Q: The target is a CheY chemotaxis protein, or CheY-like receiver domain, from Robiginitalea: MKKSIIIIDDDPLSVYMNTKLLTEALGPSEILTFELVQEALEYFASADYVPPDLVLLDINFPVMNAWDFLEALPQHNIDPETLPLVLLSSFLSPEDREKIVRYGMEQAVLIKPLKIAELLRLPLMK

The starting minibinder is: MSEEERERRRKARKEVVKAAENKAEEMKKVVKLLREDGELTEEKREEILRRVKDRAIQIVQEVGKAYGLSISRERAEEILEEALRRV

The predicted pose of the binder on its target:
């Protein structure tokens, strides 16, 4: 059975690399990618939405960021705590670290480059 | 410069170097993947690598800014190149 994976990341290189890594590590995968948080929200609100097995969410977007995405999900009847969400970022600012604690996501954060072993060790992947 | 300002600058530089090392690791993985991808032309491979380097330099600058350190593009490139030699 194919894994359903959502990648929300505006860096096409990150998407390219992670798509290859995830397919190799998890086997056959259906990967949907969104370069804009708003596009991802539109998918989550659509009739075509399929609950994912994994969501990789980049923290840093110029207009609507990861935190805006999380705050918007309840408007679409999706509880962020029920999503298999992993935050992935090239760096964590002091403000990002503060919000990670506020959202209770300390056990769901990785630093790029994605390392499959680190991903698979996260509690949500067990 | 006060001791507090020296400590803030030291922390900022440490975070910038850490971010540069993380990006350098990503770049090395990308180079390996690009070398193994037989469907890419040399021209496309070069384009991807150029964009990878440009984005990595921007990230180094953004990390500095997040910690109150203004880093020129040229200095960020130097930091990234030093990180590439270490990783």
């Amino acid at each position: 059975m194919k894994k359903s994976i959502i990648i929300i990341d505006d860096d096409p290189l990150s998407v390219y690399m992670n798509t290859k890594l995830l397919t190799e590590a998890l086997g056959p995968s259906e990967i949907l990618t969104f370069e804009l948080v708003q596009e991802a929200l539109e998918y989550f609100a659509s009739a075509d939405y399929v609950p994912p097995d994994l969501v990789l969410l980049d923290i840093n977007f110029p207009v609507m960021n990861a935190w805006d995405f999380l705050e918007a999900l309840p408007q679409h009847n999706i509880d962020p705590e029920t999503l298999p969400l992993v935050l992935l970022s090239s760096f964590l600012s002091p403000e990002d670290r503060e919000k990670i604690v506020r959202y209770g996501m300390e056990q769901a954060v990785l630093i790029k480059p994605l390392k499959i072993a680190e991903l698979l060790r996260l509690p949500l992947m067990k | 410069m006060s001791e507090e300002e020296r400590e803030r600058r030291r922390k900022a530089r440490k975070e910038v170097v850490k971010a540069a090392e993380n990006k350098a690791e990503e770049m090395k993985k990308v180079v390996k993947l690009l070398r193994e991808d037989g469907e890419l032309t040399e021209e496309k491979r070069e384009e991807i690598l150029r964009r990878v380097k440009d984005r990595a330099i921007q990230i180094v600058q953004e990390v500095g800014k997040a910690y109150g350190l203004s880093i020129s593009r040229e200095r960020a490139e130097e930091i990234l190149e030093e990180a590439l030699r270490r990783v």

A: All structures and binding outcomes discussed here are computed predictions, not experimental measurements.

Q: What happens when the binder takes E to D at position 15 and R to I at position 51?

A: E15 sits in the first helix and R51 in the second. Neither has assignable contacts, since the starting design, our parent, cannot be placed reliably on the target. The mutant ranks about the same. Shortening one acid and trading a positive charge for a hydrophobic group leaves the placement uncertain, and the parent stays.

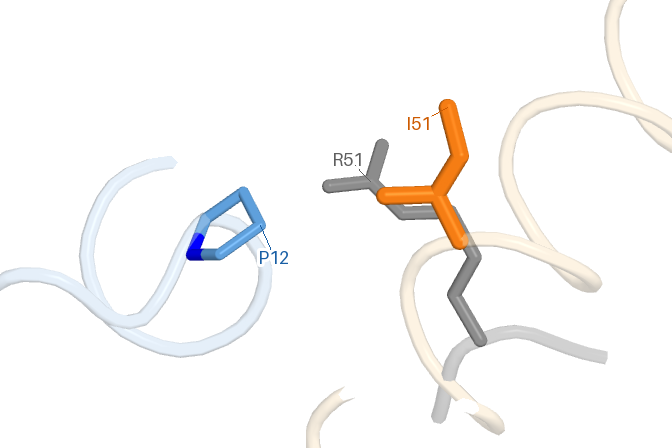
R to I at binder position 51 near target P12, with the old side chain gray, the new one orange and target residues blue. These views use one predicted model apiece and draw its polar contacts as dashes; the text follows the consensus of the predictions, so the two can differ.

Q: What about E to F at position 26 with A to F at position 66?

A: These replace an acid in the first helix and a small residue in the second, both without known partners. Predicted affinity is lower. The two aromatic rings bring no dependable binding mode, so the cause is unclear.

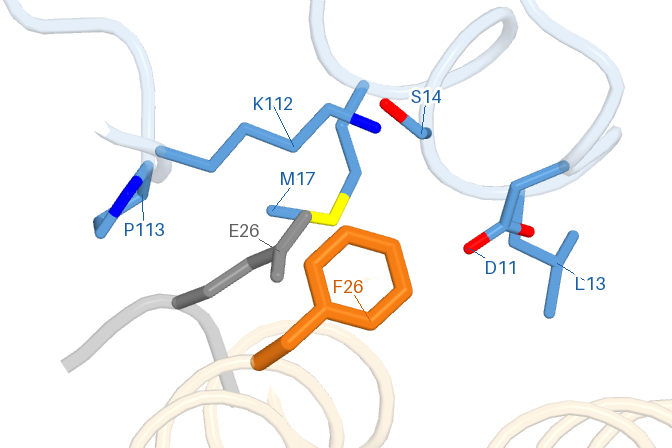
E to F at binder position 26, with target D11, S14, M17 and P113.

Q: And E to T at position 26 with Y to W at position 67?

A: Like E26, Y67 in the second helix has no established contacts. This mutant comes out behind in the prediction. It loses a charge and enlarges a ring, but its docking is too uncertain to show which matters.

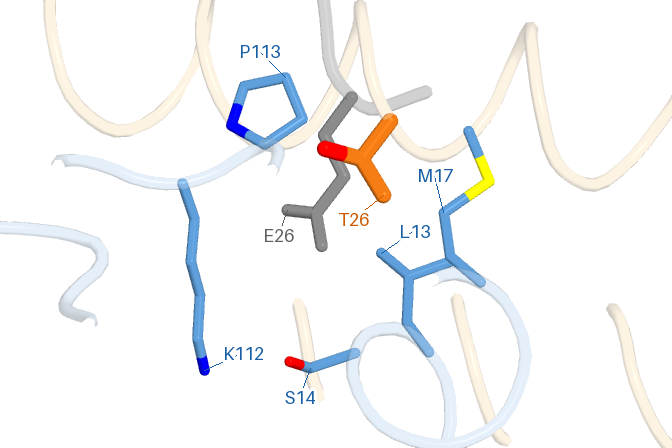
E to T at binder position 26, with target S14, M17 and P113.

Q: How does L to F at position 33 fare alone?

A: L33 lies in the first helix, its partners unresolved. The substitution is predicted to be neutral and is not kept. A larger, flatter hydrophobic side chain here is not enough to settle the binder on the target.

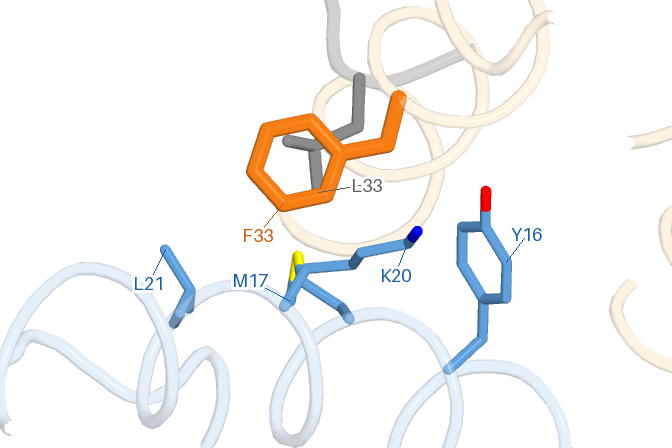
L to F at binder position 33, with target Y16, M17, K20 and L21.

Q: What comes of I to T at position 59 and A to I at position 66?

A: Both are second-helix positions with no reliable contacts in the parent. Predicted affinity is essentially unchanged, so neither substitution is retained. The mutant does take a defined position, with T59 and I66 against target F91. That ring offers a plausible surface for their nonpolar groups, though the contacts bring no evident advantage.

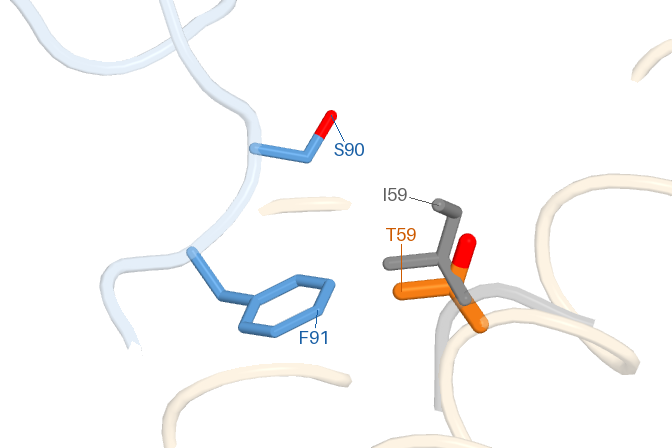
I to T at binder position 59, with target S90 and F91.

Q: What does N to Y at position 22 do?

A: What N22, in the first helix, touches in the parent is uncertain. The substitution is predicted to diminish binding. A small amide becomes a bulky phenol, but there is no trustworthy complex to explain the cost.

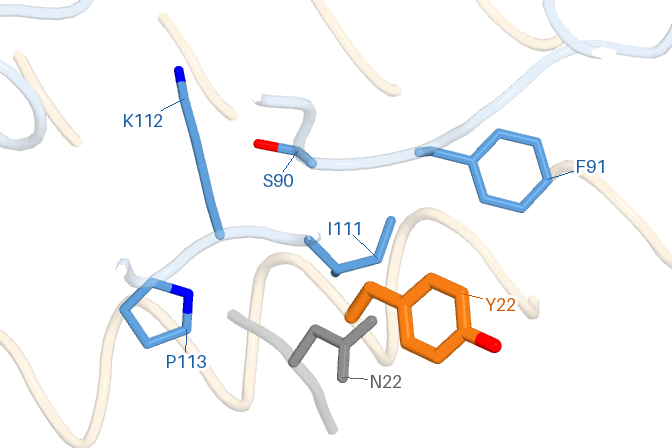
N to Y at binder position 22, with target F91, I111, K112 and P113.

Q: Suppose it is N to R at position 22, with E to L at position 26?

A: These residues are about a helical turn apart, again without assigned partners. The mutant ranks worse. Together the substitutions make this stretch more positive, but with the docking unresolved, neither charge nor shape can be blamed.

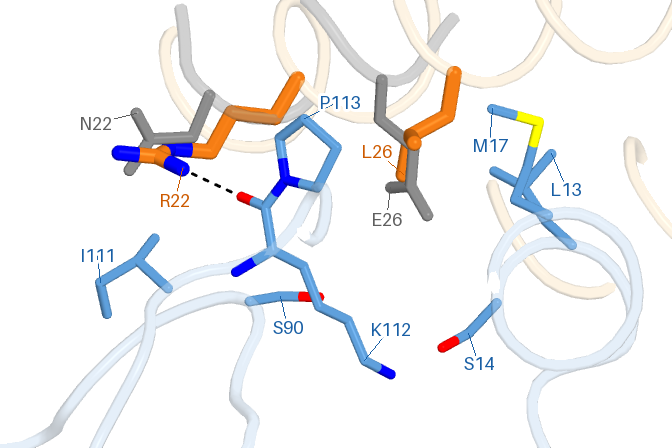
N to R at binder position 22 and E to L at position 26, with target S14, M17, K112 and P113.

Q: How about L to I at position 33 and Y to V at position 67?

A: Neither old residue can be matched to a target surface. The pair is predicted to be deleterious, and the mutant also lacks a clear placement. Both new side chains branch close to the backbone, which helices tend to disfavor, though that explanation is speculative.

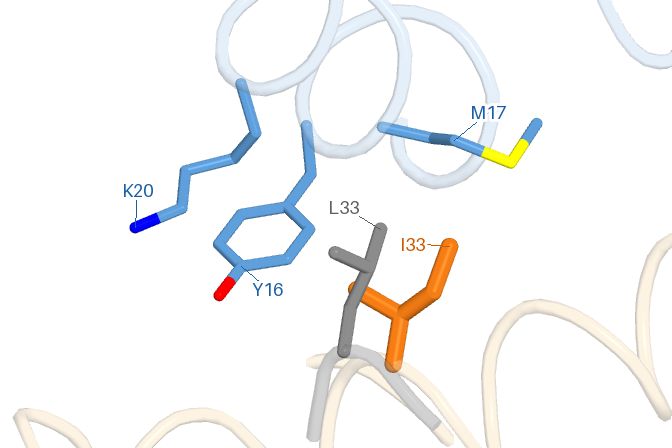
L to I at binder position 33, with target Y16, M17 and K20.

Q: And R to M at position 51 with V to I at position 63?

A: R51 and V63 belong to the second helix, with undetermined contacts. The mutant comes out level in the prediction, so the starting design remains the parent. Making this helix more hydrophobic at these sites yields no defined interface.

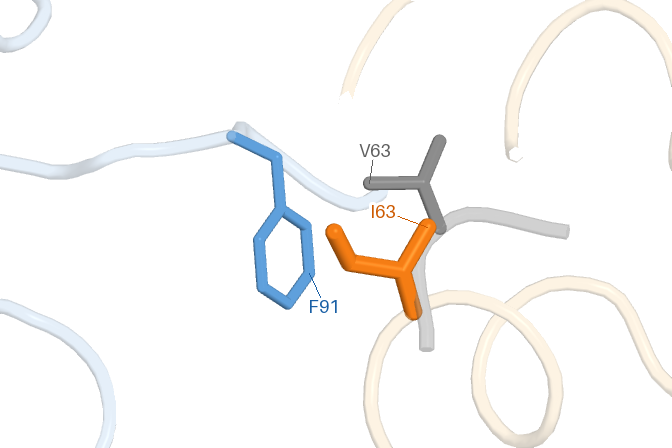
V to I at binder position 63, with target F91.

Q: What follows from L to A at position 34?

A: L34 is in the first helix and has no known target partner. This substitution is predicted to boost binding, and the mutant becomes the parent. The binder now has a defined position, with A34 just grazing target Y16. Since alanine adds so little contact, the likely benefit is removal of bulk that kept the helix from settling beside Y16.

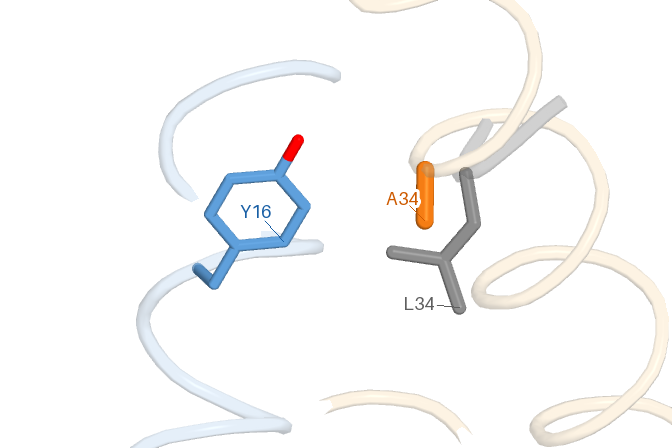
L to A at binder position 34, with target Y16.

Q: On that parent, what about L to F at position 33 and E to Y at position 62?

A: L33 rests against target M17, while E62, in the second helix, brushes target F91. Predicted affinity is far lower. The binder loses its reliable placement, perhaps because the rings crowd the interface or the acid is missed. The two effects cannot be separated.

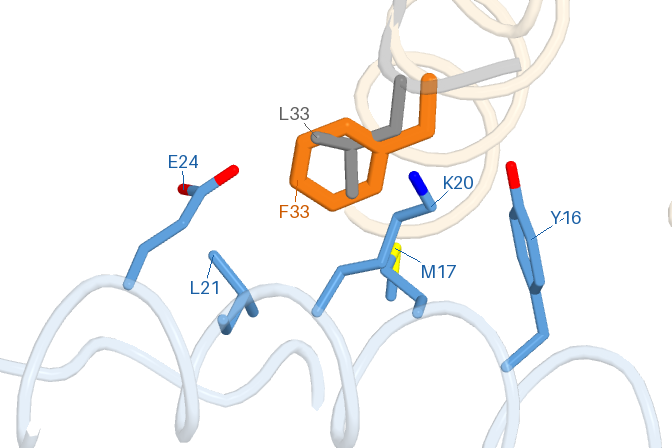
L to F at binder position 33, with target Y16, M17, K20, L21 and E24.

Q: What happens with R to M at position 13 and I to T at position 59?

A: Binder R13, in the first helix, makes no consistent target contact, and I59 lies against target F91. The mutant ranks better, and both substitutions carry forward. M13 also stays off the interface, while T59 lightly touches target S90. Elsewhere, binder E26 gains a hydrogen bond to target S14, binder E39 a salt bridge to target K20, and binder L40 a contact with target Y16.

The smaller threonine may let the binder reseat. However, it was part of a neutral pair earlier, so any benefit may depend on its surroundings, and M13 could contribute too.

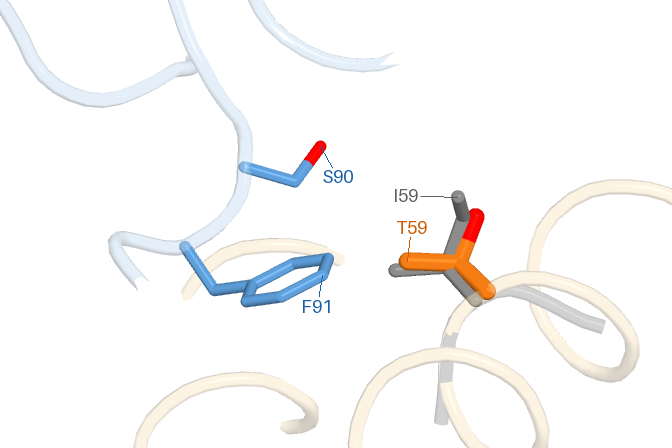
I to T at binder position 59, with target S90 and F91.

Q: And K to E at position 11 with E to L at position 26?

A: Binder K11, in the first helix, has no lasting target contact. E26 hydrogen-bonds to target S14 and touches M17, K112 and P113, though it is near the like charge of target D11. The mutant comes out far behind in the prediction and no longer docks reliably. Losing the polar interaction may outweigh any relief from repulsion, but the charge reversal at position 11 could also be responsible.

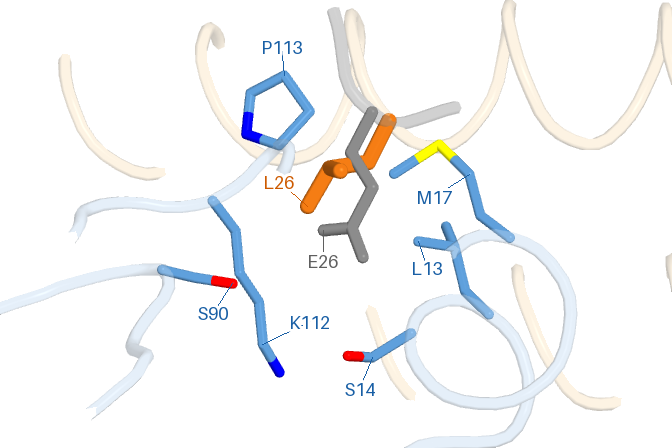
E to L at binder position 26, with target S14, M17, K112 and P113.

Q: How do M to F at position 27 and I to W at position 57 fare?

A: M27 in the first helix and I57 in the second have no regular contact with the target. Predicted affinity is far higher, making this the new parent. Neither new ring steadily touches the target either. Instead, binder E15, N22 and V30 gain contacts with target F91, P113 and Y16, respectively. Binder N22 leaves target I111, and binder E26 gives up its hydrogen bond to target S14 and its contact with K112.

The larger side chains may repack the binder and adjust how its helices meet the target. Neither can be credited alone.

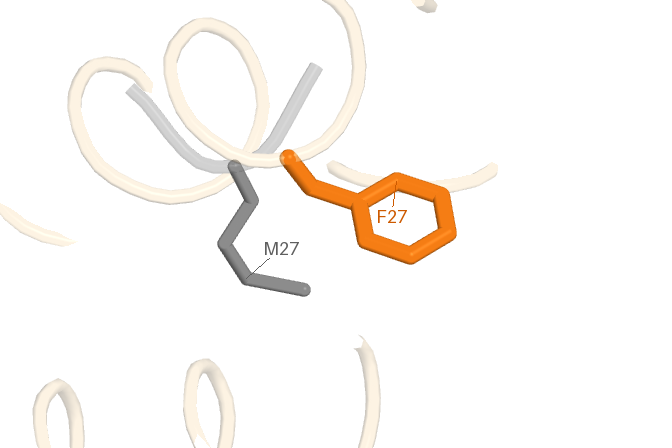
M to F at binder position 27, with no target residue near enough to be drawn.

Q: What does R to P at position 55 do?

A: R55, in the second helix, lies against target D10 and D11 and forms salt bridges with both. The substitution is predicted to be strongly deleterious. P55 holds no steady target contact, and the interface shifts: binder E15 loses target F91, N22 loses its packing against target P113, and L33 loses its backbone hydrogen bond to target Y16. New contacts from binder E26 and K29 to the target loop at K112 to L114 apparently do not compensate. Proline probably costs twice, removing the charge pairing and disturbing the helix.

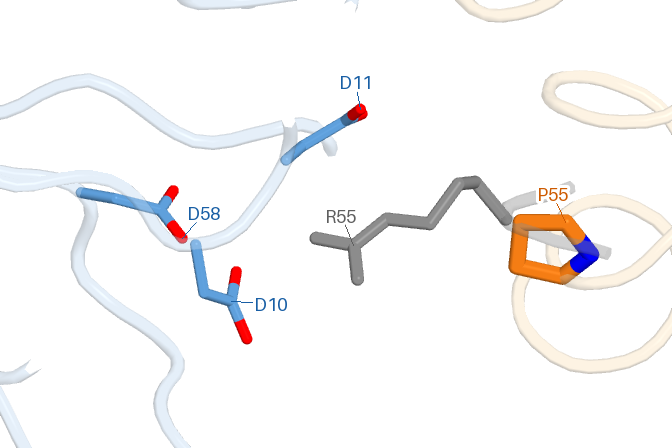
R to P at binder position 55, with target D10, D11 and D58.

Q: What about E to R at position 15 with E to F at position 62?

A: Both glutamates touch target F91, and E62 also hydrogen-bonds to target N60. This mutant ranks far worse. R15 sits near the like charge of target R97, F62 touches N60 and F91 without the hydrogen bond, and binder T59 loses target S90. Repulsion and the lost polar bond are both plausible causes.

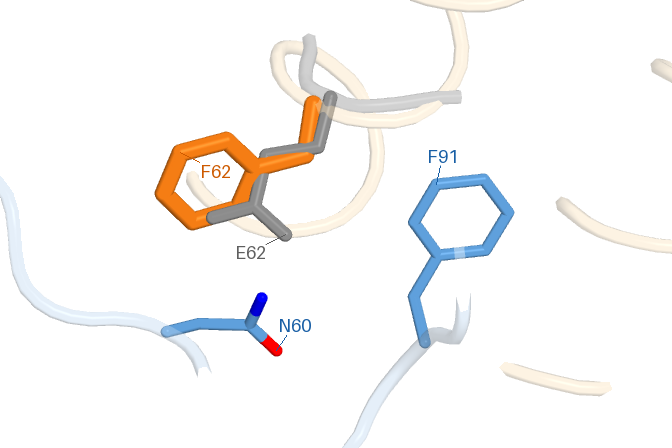
E to F at binder position 62, with target N60 and F91.

Q: And E to P at position 26 with L to F at position 33?

A: E26 touches target M17, near D11. L33 nestles against target Y16, M17 and K20, with its backbone hydrogen-bonded to Y16. The pair is predicted to diminish binding greatly.

F33 keeps those contacts and also reaches target L21 and E24, while P26 touches target P113. But binder E36 approaches the like charge of E24, and binder E15, N22 and I48 lose their packing against target F91, P113 and L13. Proline may distort the first helix, or the larger ring may displace it.

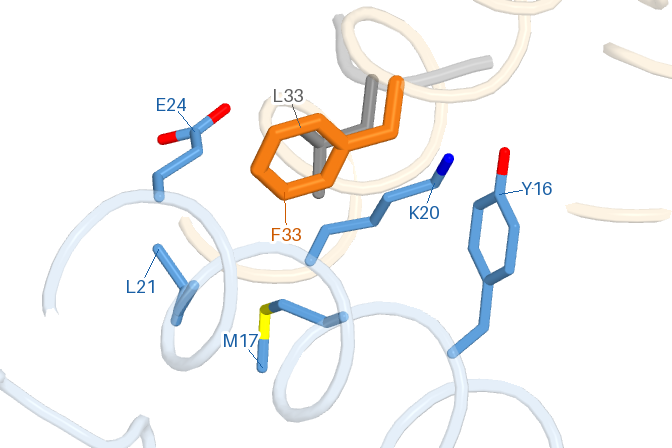
L to F at binder position 33, with target Y16, M17, K20, L21 and E24.

Q: Which design is best overall?

A: It combines L to A at position 34, R to M at position 13, I to T at position 59, M to F at position 27 and I to W at position 57. It ranks far better than the start and has a confidently predicted interface.

Its sequence is: MSEEERERRRKAMKEVVKAAENKAEEFKKVVKLAREDGELTEEKREEILRRVKDRAWQTVQEVGKAYGLSISRERAEEILEEALRRV

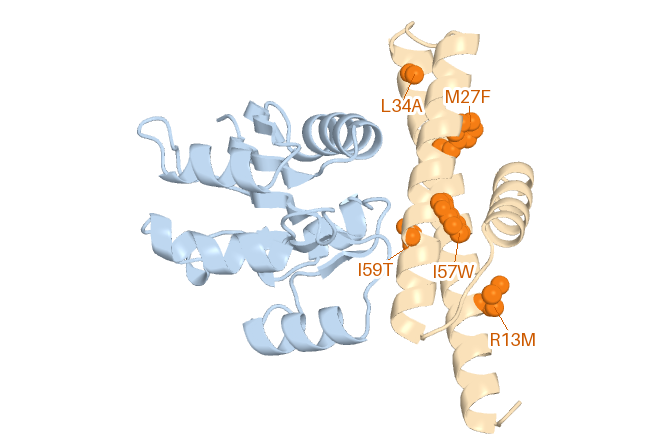
The final complex, with the target pale blue, the binder pale orange and side chains that differ from the start as orange spheres.

Q: What does this target want from a binder?

A: The predictions favor nonpolar contact with two target patches, supported by polar partners. At the target helix bearing L13, Y16 and M17, the best design uses aliphatic V30, L33 and I48, with a small alanine at position 34. Around target F91 it places V63, A66 and Y67, and its T59 meets target S90.

For polar partners, the predictions favor a positive residue at binder position 55 facing target D10 and D11. Binder D37 pairs with target K20 and hydrogen-bonds to Y16, binder E62 hydrogen-bonds to target N60, and binder N22 to the backbone of target K112. Away from the interface, aromatics at binder positions 27 and 57 are favored as a pair.

The clearest things to avoid in the binder are proline at position 55, leucine's bulk at 34 and, at least in the starting design, tyrosine at 22. Keeping E26 looks prudent, since every mutant replacing it ranks worse, although each carries a second substitution. With the same caveat, the predictions disfavor aromatics at 62, a positive charge at 15 and, once the binder is seated, phenylalanine at 33.